The starting design is a 69-residue minibinder that rests two helices against its target, the head-to-tail stopper. All structures and binding effects here are computational predictions, not experimental measurements.

Target: MNAADAIAAAWFVWPVSVQRHAGEGPYEPAFDPAVTVLGKITTKRKLVKAADGSEVISEARVSMHVNTLTIPVGSLVTFPPEFGGRTAVVLAEQRHDDGNGLTPNFYSIDLT

Starting design: MSEEEYLYFKSSFEELHRNTVLLIEKKKKELKEDDSDLEDEIEEYEEMAVFMVKFFKRIERDYLRSQLQ

The predicted pose of the binder on its target:
Amino acid sequence: MNAADAIAAAWFVWPVSVQRHAGEGPYEPAFDPAVTVLGKITTKRKLVKAADGSEVISEARVSMHVNTLTIPVGSLVTFPPEFGGRTAVVLAEQRHDDGNGLTPNFYSIDLT
Amino acid sequence: MSEEEYLYFKSSFEELHRNTVLLIEKKKKELKEDDSDLEDEIEEYEEMAVFMVKFFKRIERDYLRSQLQ
Repeated sequence: MNAADAIAAAWFVWPVSVQRHAGEGPYEPAFDPAVTVLGKITTKRKLVKAADGSEVISEARVSMHVNTLTIPVGSLVTFPPEFGGRTAVVLAEQRHDDGNGLTPNFYSIDLT
Repeated sequence: MSEEEYLYFKSSFEELHRNTVLLIEKKKKELKEDDSDLEDEIEEYEEMAVFMVKFFKRIERDYLRSQLQ
């Protein structure tokens, strides 16, 4: 195991339950079945722009392995009990990849 | 772990940490007012860099203790 793998395994340790937004039904959005993703949870308030251009407050950020399958805006994330067990909505997502593997890379989402 | 494994891991870890510190410096030079996404990215890397040092110090301590037994 190399240093980057060792750091990632020790950094991204909190299980979150992710239901990826899959589309819109006639009365409510549709989601994929829940899957567990390991991440680092940061509780921090931040002003973000929603998809419709309105400004909303993000209450948390989750950072994950850079190869995490995209978690689209509108997806649901349920925190572990240590963080209140609440379900939040993805407001924004960013992938931080240097393309050469020389630094730690990560994927992050901002949540309600 | 063997001495060879330890020295390889130590070298790889020092390179990763050095590159992370350099990346932080580069991104801070690119930072402009009102770029909260870049600010969050820099903060994440800074926290990672601190964690890297603490993480390796525990490994080094445990390795050195194993050599005294």

The first helix lies across target A3, A4, A6, I7 and the L102–P104 loop. On the second, M48, F51, M52 and F55 cover a nonpolar patch around target I7, A10, W11 and P104, while acidic residues face target K40, K44, K46 and R61. Each candidate is built from and compared with the template, the best design so far.

## Candidate 1

The edits are F to Y at position 13, L to M at 16, E to L at 41 and E to K at 44. F13 and L16 touch target A3, E41 hydrogen-bonds to target H96, and E44 pairs with target K40 and R61. The candidate underperforms in silico. The bond to H96 disappears and the new lysine sits beside R61, suggesting charge repulsion, although no edit is isolated.

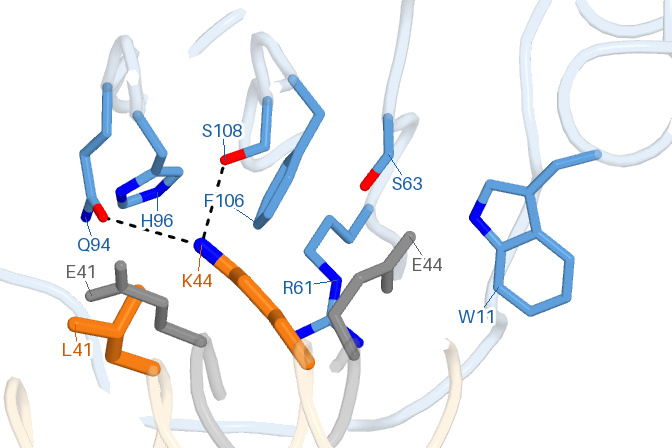
E to K at position 44 and E to L at 41 near target R61, H96 and F106, with old side chains gray, new ones orange and target residues blue. These views use one predicted model apiece and draw its polar contacts as dashes; a bond that most other predictions lack is treated as absent in the text.

## Candidate 2

L to F at position 23 alters a contact with target T103, and F to M at 55 alters packing against target A6, I7 and A10. In silico, the pair underperforms. Both replacements keep their partners, but binder F13 leaves target A3 and I7, perhaps reflecting a shifted fit.

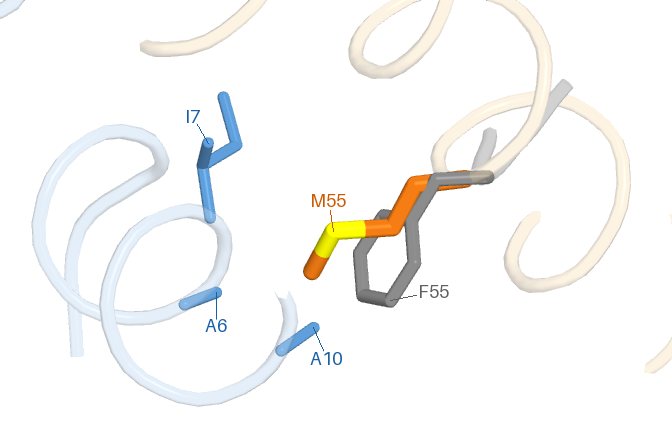
F to M at position 55 beside target A6, I7 and A10.

## Candidate 3

This candidate combines D to P at position 37, E to D at 41, M to R at 52 and F to L at 55, whose original partners include target K46, H96, P104 and A10, respectively. It underperforms greatly in silico and cannot be placed reliably. A helical proline and a charge in the nonpolar patch are plausible causes.

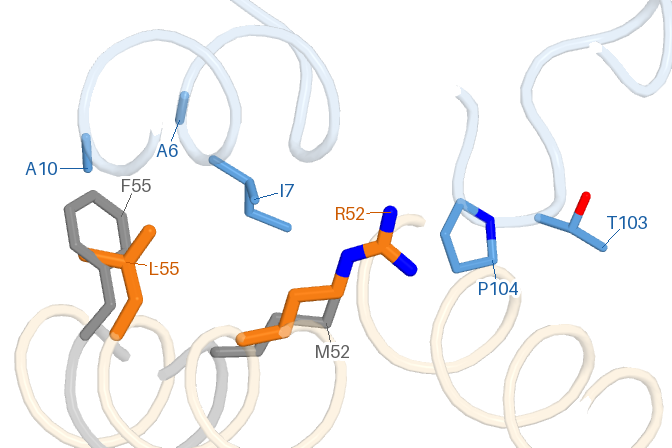
F to L at position 55 and M to R at 52 near target I7, A10 and P104.

## Candidate 4

D to E at position 40 and E to K at 43 replace partners of target K44; Y to D at 45 and M to K at 48 replace partners of target P104. The result underperforms by a wide margin in silico. Its binding mode is uncertain, but lysine probably suits neither the basic surface nor the nonpolar one.

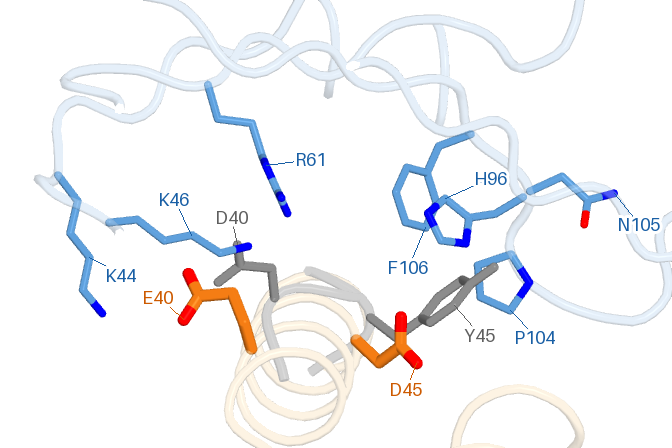
D to E at position 40 and Y to D at 45 near target K46, R61 and P104.

## Candidate 5

N to Q at position 19 lengthens a residue bonded to the backbone of target L102, while F to V at 51 shrinks one touching target I7, A10 and W11. This candidate underperforms in silico, with no dependable placement. Reduced nonpolar coverage or a misplaced amide could be responsible.

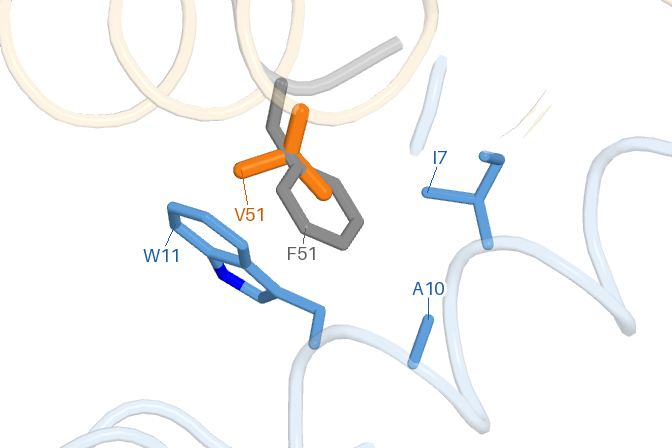
F to V at position 51 beside target I7, A10 and W11.

## Candidate 6

The edits are S to E at position 12, which grazes target A3, and D to N at 40, which pairs with target K44, K46 and R61 but lies near target D110. The candidate outperforms in silico and becomes the template. E12 and N40 hydrogen-bond to the target backbone at A3 and L47, respectively, and binder E43 picks up target K46. These bonds, with less repulsion from D110, may outweigh the lost salt bridges.

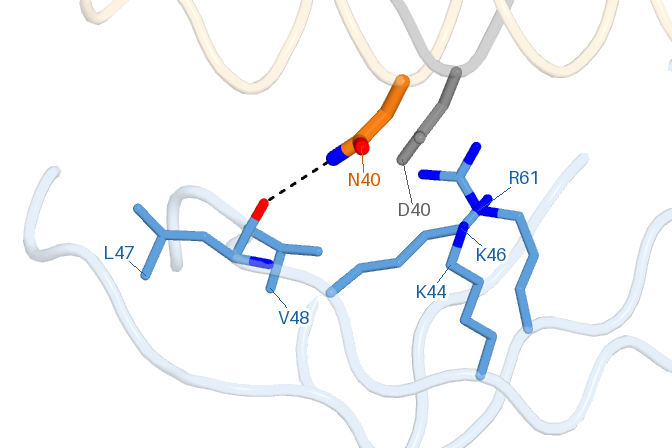
D to N at position 40 near target K44, K46, L47 and R61.

## Candidate 7

L to D at position 23 and M to K at 52 replace residues touching target T103 and target I7 and P104, respectively. In silico, the combination underperforms severely. No reliable arrangement emerges, possibly because burying the new charges is costly.

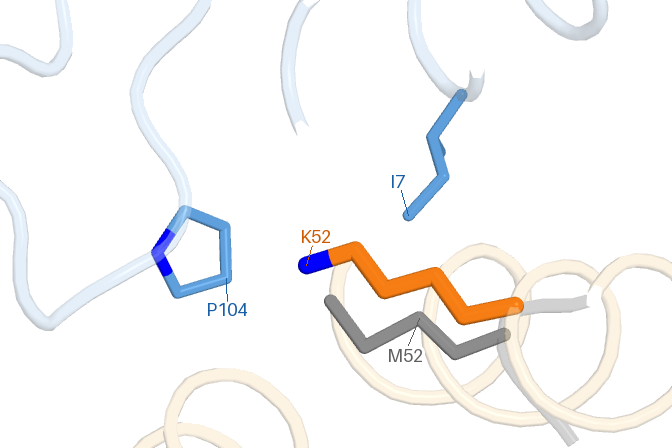
M to K at position 52 beside target I7 and P104.

## Candidate 8

L to A at position 16, N to D at 19 and L to Q at 23 affect contacts with target L102 and T103; E to L at 44 replaces a partner of target R61, S63 and S108. The candidate underperforms heavily in silico. Its placement is unresolved, but weakened loop packing and lost polar bonds may both contribute.

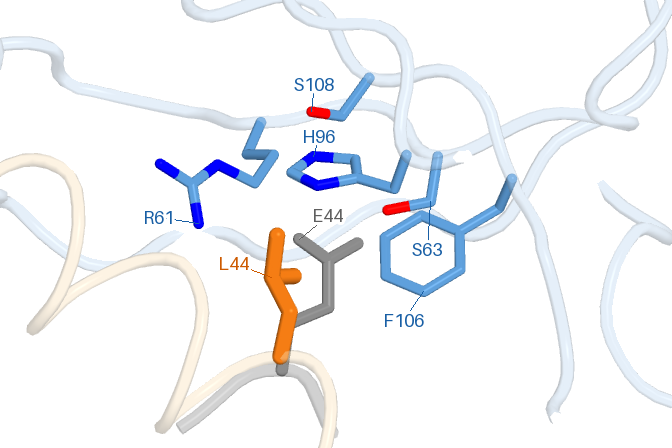
E to L at position 44 near target R61, S63 and S108.

## Candidate 9

Here L to F at position 16 joins D to E at 37, N to H at 40 and M to S at 52. The old partners include target T103, K49, L47 and P104, respectively. This set underperforms greatly in silico. F16 reaches more of the target, yet binder N19 loses its bond to target L102 and S52 misses P104, suggesting a crowded loop and an underfilled patch.

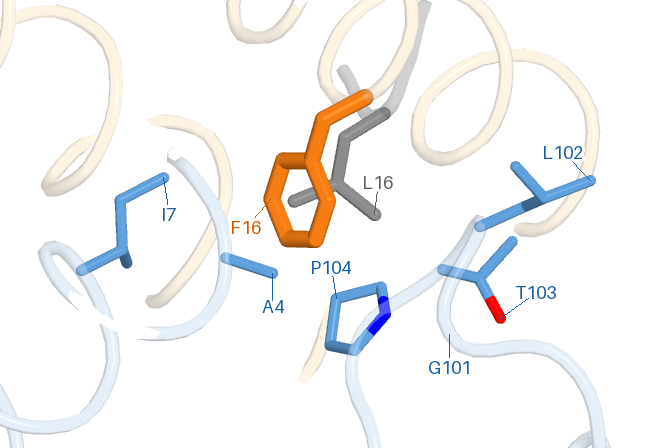
L to F at position 16 near target I7, L102 and P104.

## Candidate 10

F to R at position 9 and F to I at 55 replace rings touching target A6; D to E at 37 and E to D at 44 resize acids bonded to target K49 and S63, respectively. The candidate underperforms in silico. R9 has no stable partner, I55 retains only target A10, and D44 keeps target R61 but loses its hydrogen bonds, probably through shorter reach.

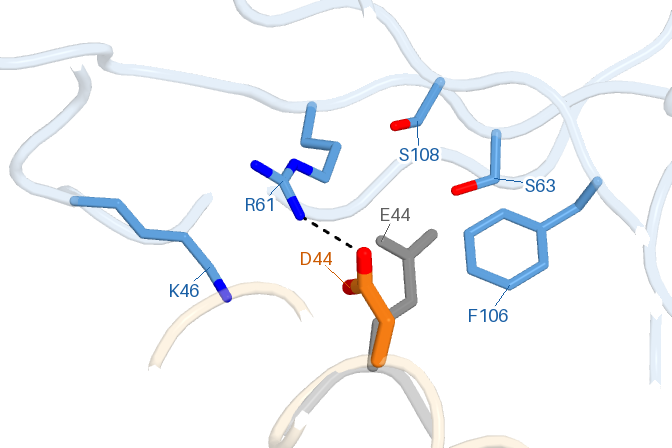
E to D at position 44 near target R61, S63 and S108.

## Candidate 11

E to G at position 33 changes a loop residue without a stable partner, and Y to R at 45 changes one resting on target F106. In silico, the candidate roughly matches the template, which stays. R45 keeps that packing and bonds to the backbone of target P104, apparently an even exchange for the ring.

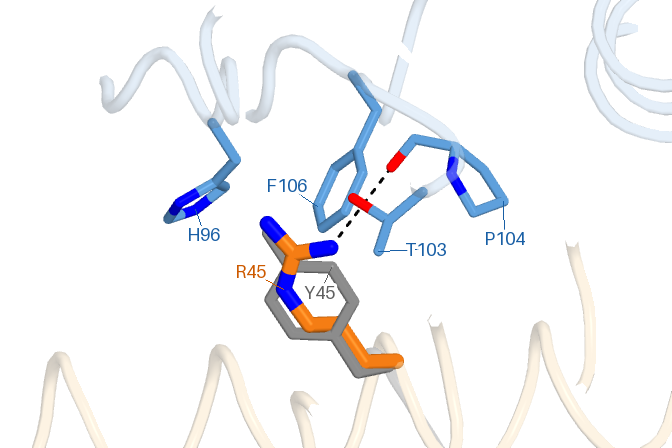
Y to R at position 45 beside target P104 and F106.

## Candidate 12

The edits are D to Y at position 37, bonded to the backbone of target K49, and Y to M at 45, against target F106. Together they underperform in silico. Y37 meets target Q94 and M45 adds target H96, but backbone bonds to target K49 and L47 vanish, which may explain the decline.

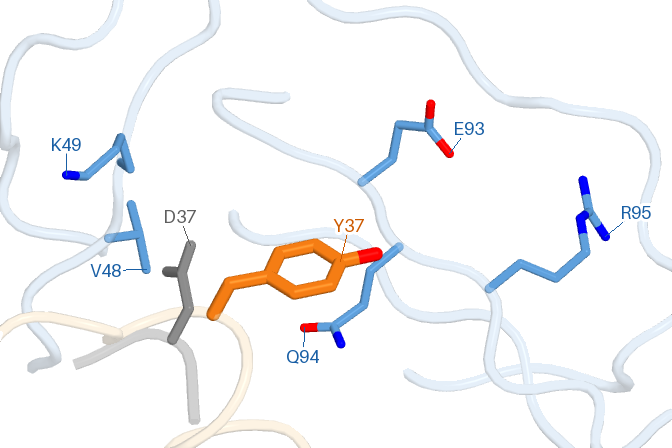
D to Y at position 37 near target K49 and Q94.

## Candidate 13

S to H at position 36 alters a contact with target L47 and E55, and M to I at 48 alters packing on target W11, P104 and F106. The pair outperforms in silico and is carried forward. H36 keeps only L47, I48 keeps the same partners, and binder F13 regains target A3 and I7. The less flexible isoleucine may fit better, but the contacts do not settle the cause.

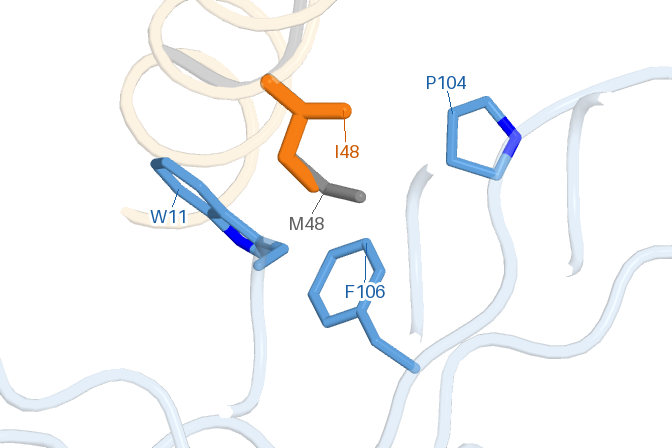
M to I at position 48 beside target W11, P104 and F106.

## Candidate 14

This candidate carries E to K at position 12, L to Y at 16, E to R at 44 and Y to M at 45, replacing partners of target A3, T103, R61 and F106, respectively. It underperforms sharply in silico. K12 and M45 lack lasting contacts, and R44 faces target R61, a likely source of repulsion.

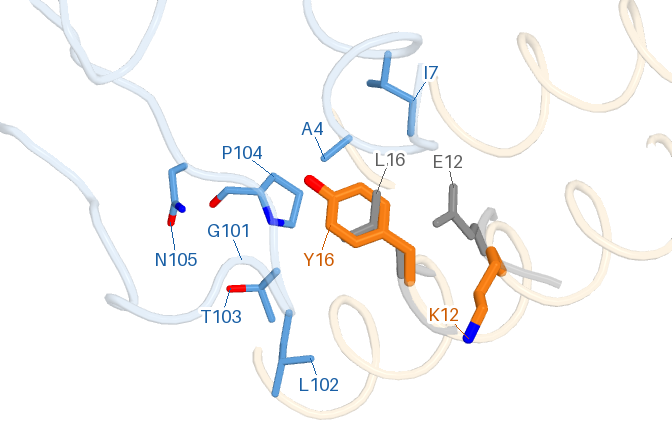
L to Y at position 16 and E to K at 12, with target A4, I7 and P104.

## Candidate 15

E to A at position 39, which has no stable partner, accompanies Y to R at 45, against target F106. Performance in silico is about level, so neither edit is kept. R45 again bonds to the backbone of target P104, perhaps offset by binder E41 losing its bond to target H96.

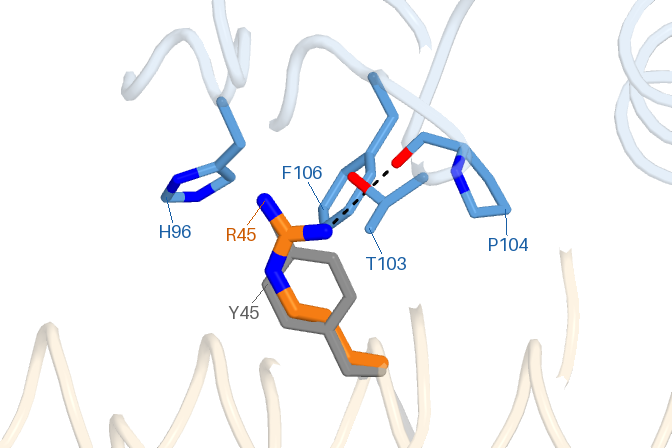
Y to R at position 45 near target H96, P104 and F106.

## Candidate 16

F to L at position 13 replaces a ring on target A3 and I7, and E to K at 43 reverses a charge paired with target K44 and K46. In silico, the candidate underperforms by a large margin. L13 keeps those nonpolar partners while K43 disengages, making the lost salt bridges the likelier cause.

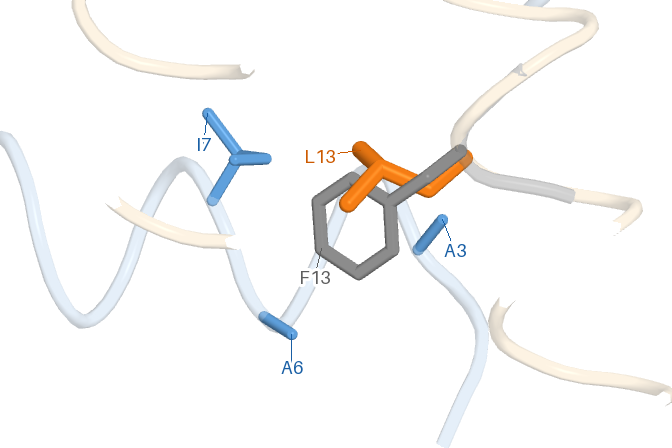
F to L at position 13 beside target A3, A6 and I7.

## Candidate 17

The edits are E to S at position 15, D to N at 37, Y to R at 45 and M to I at 52. E15 skims target L102; the others contact target K49, F106 and I7, respectively. Outperforming in silico, the candidate becomes the template. S15 has no stable partner, N37 keeps its backbone bond and adds packing on target K49 and Q94, R45 bonds to target P104, and I52 preserves the nonpolar contacts. Since earlier R45 candidates are neutral, the gain probably involves the other edits.

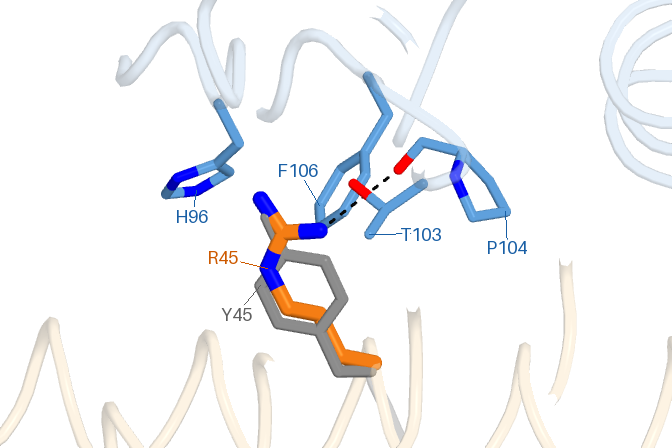
Y to R at position 45 alongside target P104 and F106.

## Candidate 18

E to R at position 43 replaces the partner of target K44 and K46, and F to Y at 51 adds a hydroxyl near target I7, A10 and W11. This pair underperforms in silico. Y51 retains its neighbors but R43 finds no stable partner, again pointing to the missing salt bridges.

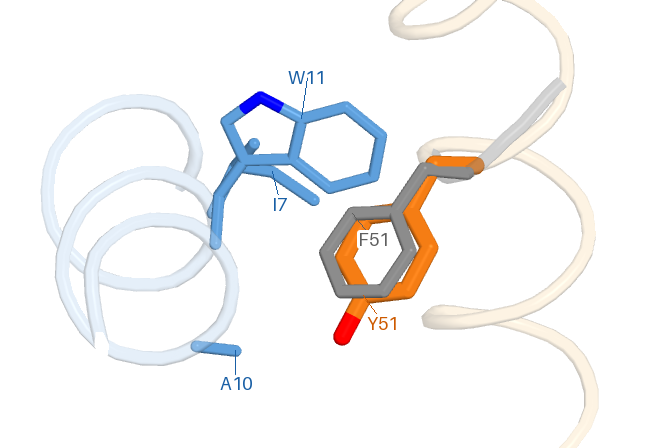
F to Y at position 51 beside target I7, A10 and W11.

## Candidate 19

N to S at position 37 shortens a residue touching target K49 and Q94, and E to R at 44 replaces a partner of target R61 and S63. The candidate underperforms greatly in silico. S37 only brushes Q94. R44 gains bonds to target Q94, H96 and D110, but these apparently cannot offset repulsion from R61 and the lost K49 bond.

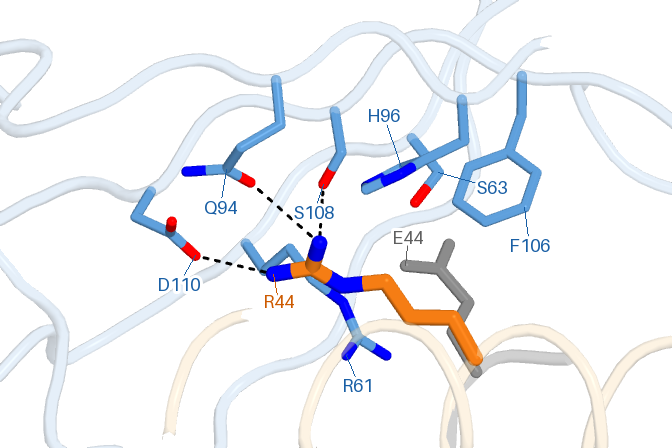
E to R at position 44 near target R61, Q94, H96 and D110.

## Final design

Candidate 17 is the best overall, far outperforming the starting design in silico with a confidently predicted interface. It carries E12, S15, H36, N37, N40, R45, I48 and I52.

Final sequence: MSEEEYLYFKSEFESLHRNTVLLIEKKKKELKEDDHNLENEIEEREEIAVFIVKFFKRIERDYLRSQLQ

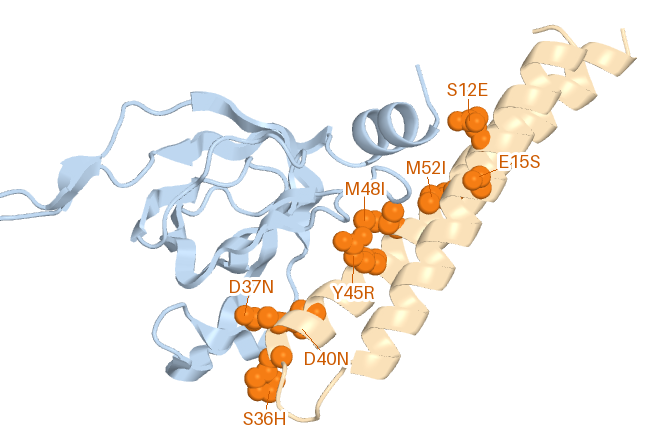
The final complex, with the target pale blue, the binder pale orange and side chains that differ from the start as orange spheres.

Because edits come in groups, preferences at single positions are inferences. The predictions favor a nonpolar binder face, with F13, I48, F51, I52 and F55 covering the target's A3–W11 stretch and P104, and L16, N19 and L23 lining its L102–P104 loop. They also favor glutamates at binder positions 43 and 44, facing target K44, K46 and R61, and asparagines at 37 and 40 that bond to the target backbone at K49 and L47. Binder position 45 accepts tyrosine or arginine against target F106.

The predictions disfavor binders with positive charge at 43 or 44, a shortened or nonpolar residue at 44, charge at 48 or 52, aromatic bulk at 16, or smaller replacements for the rings at 51 and 55.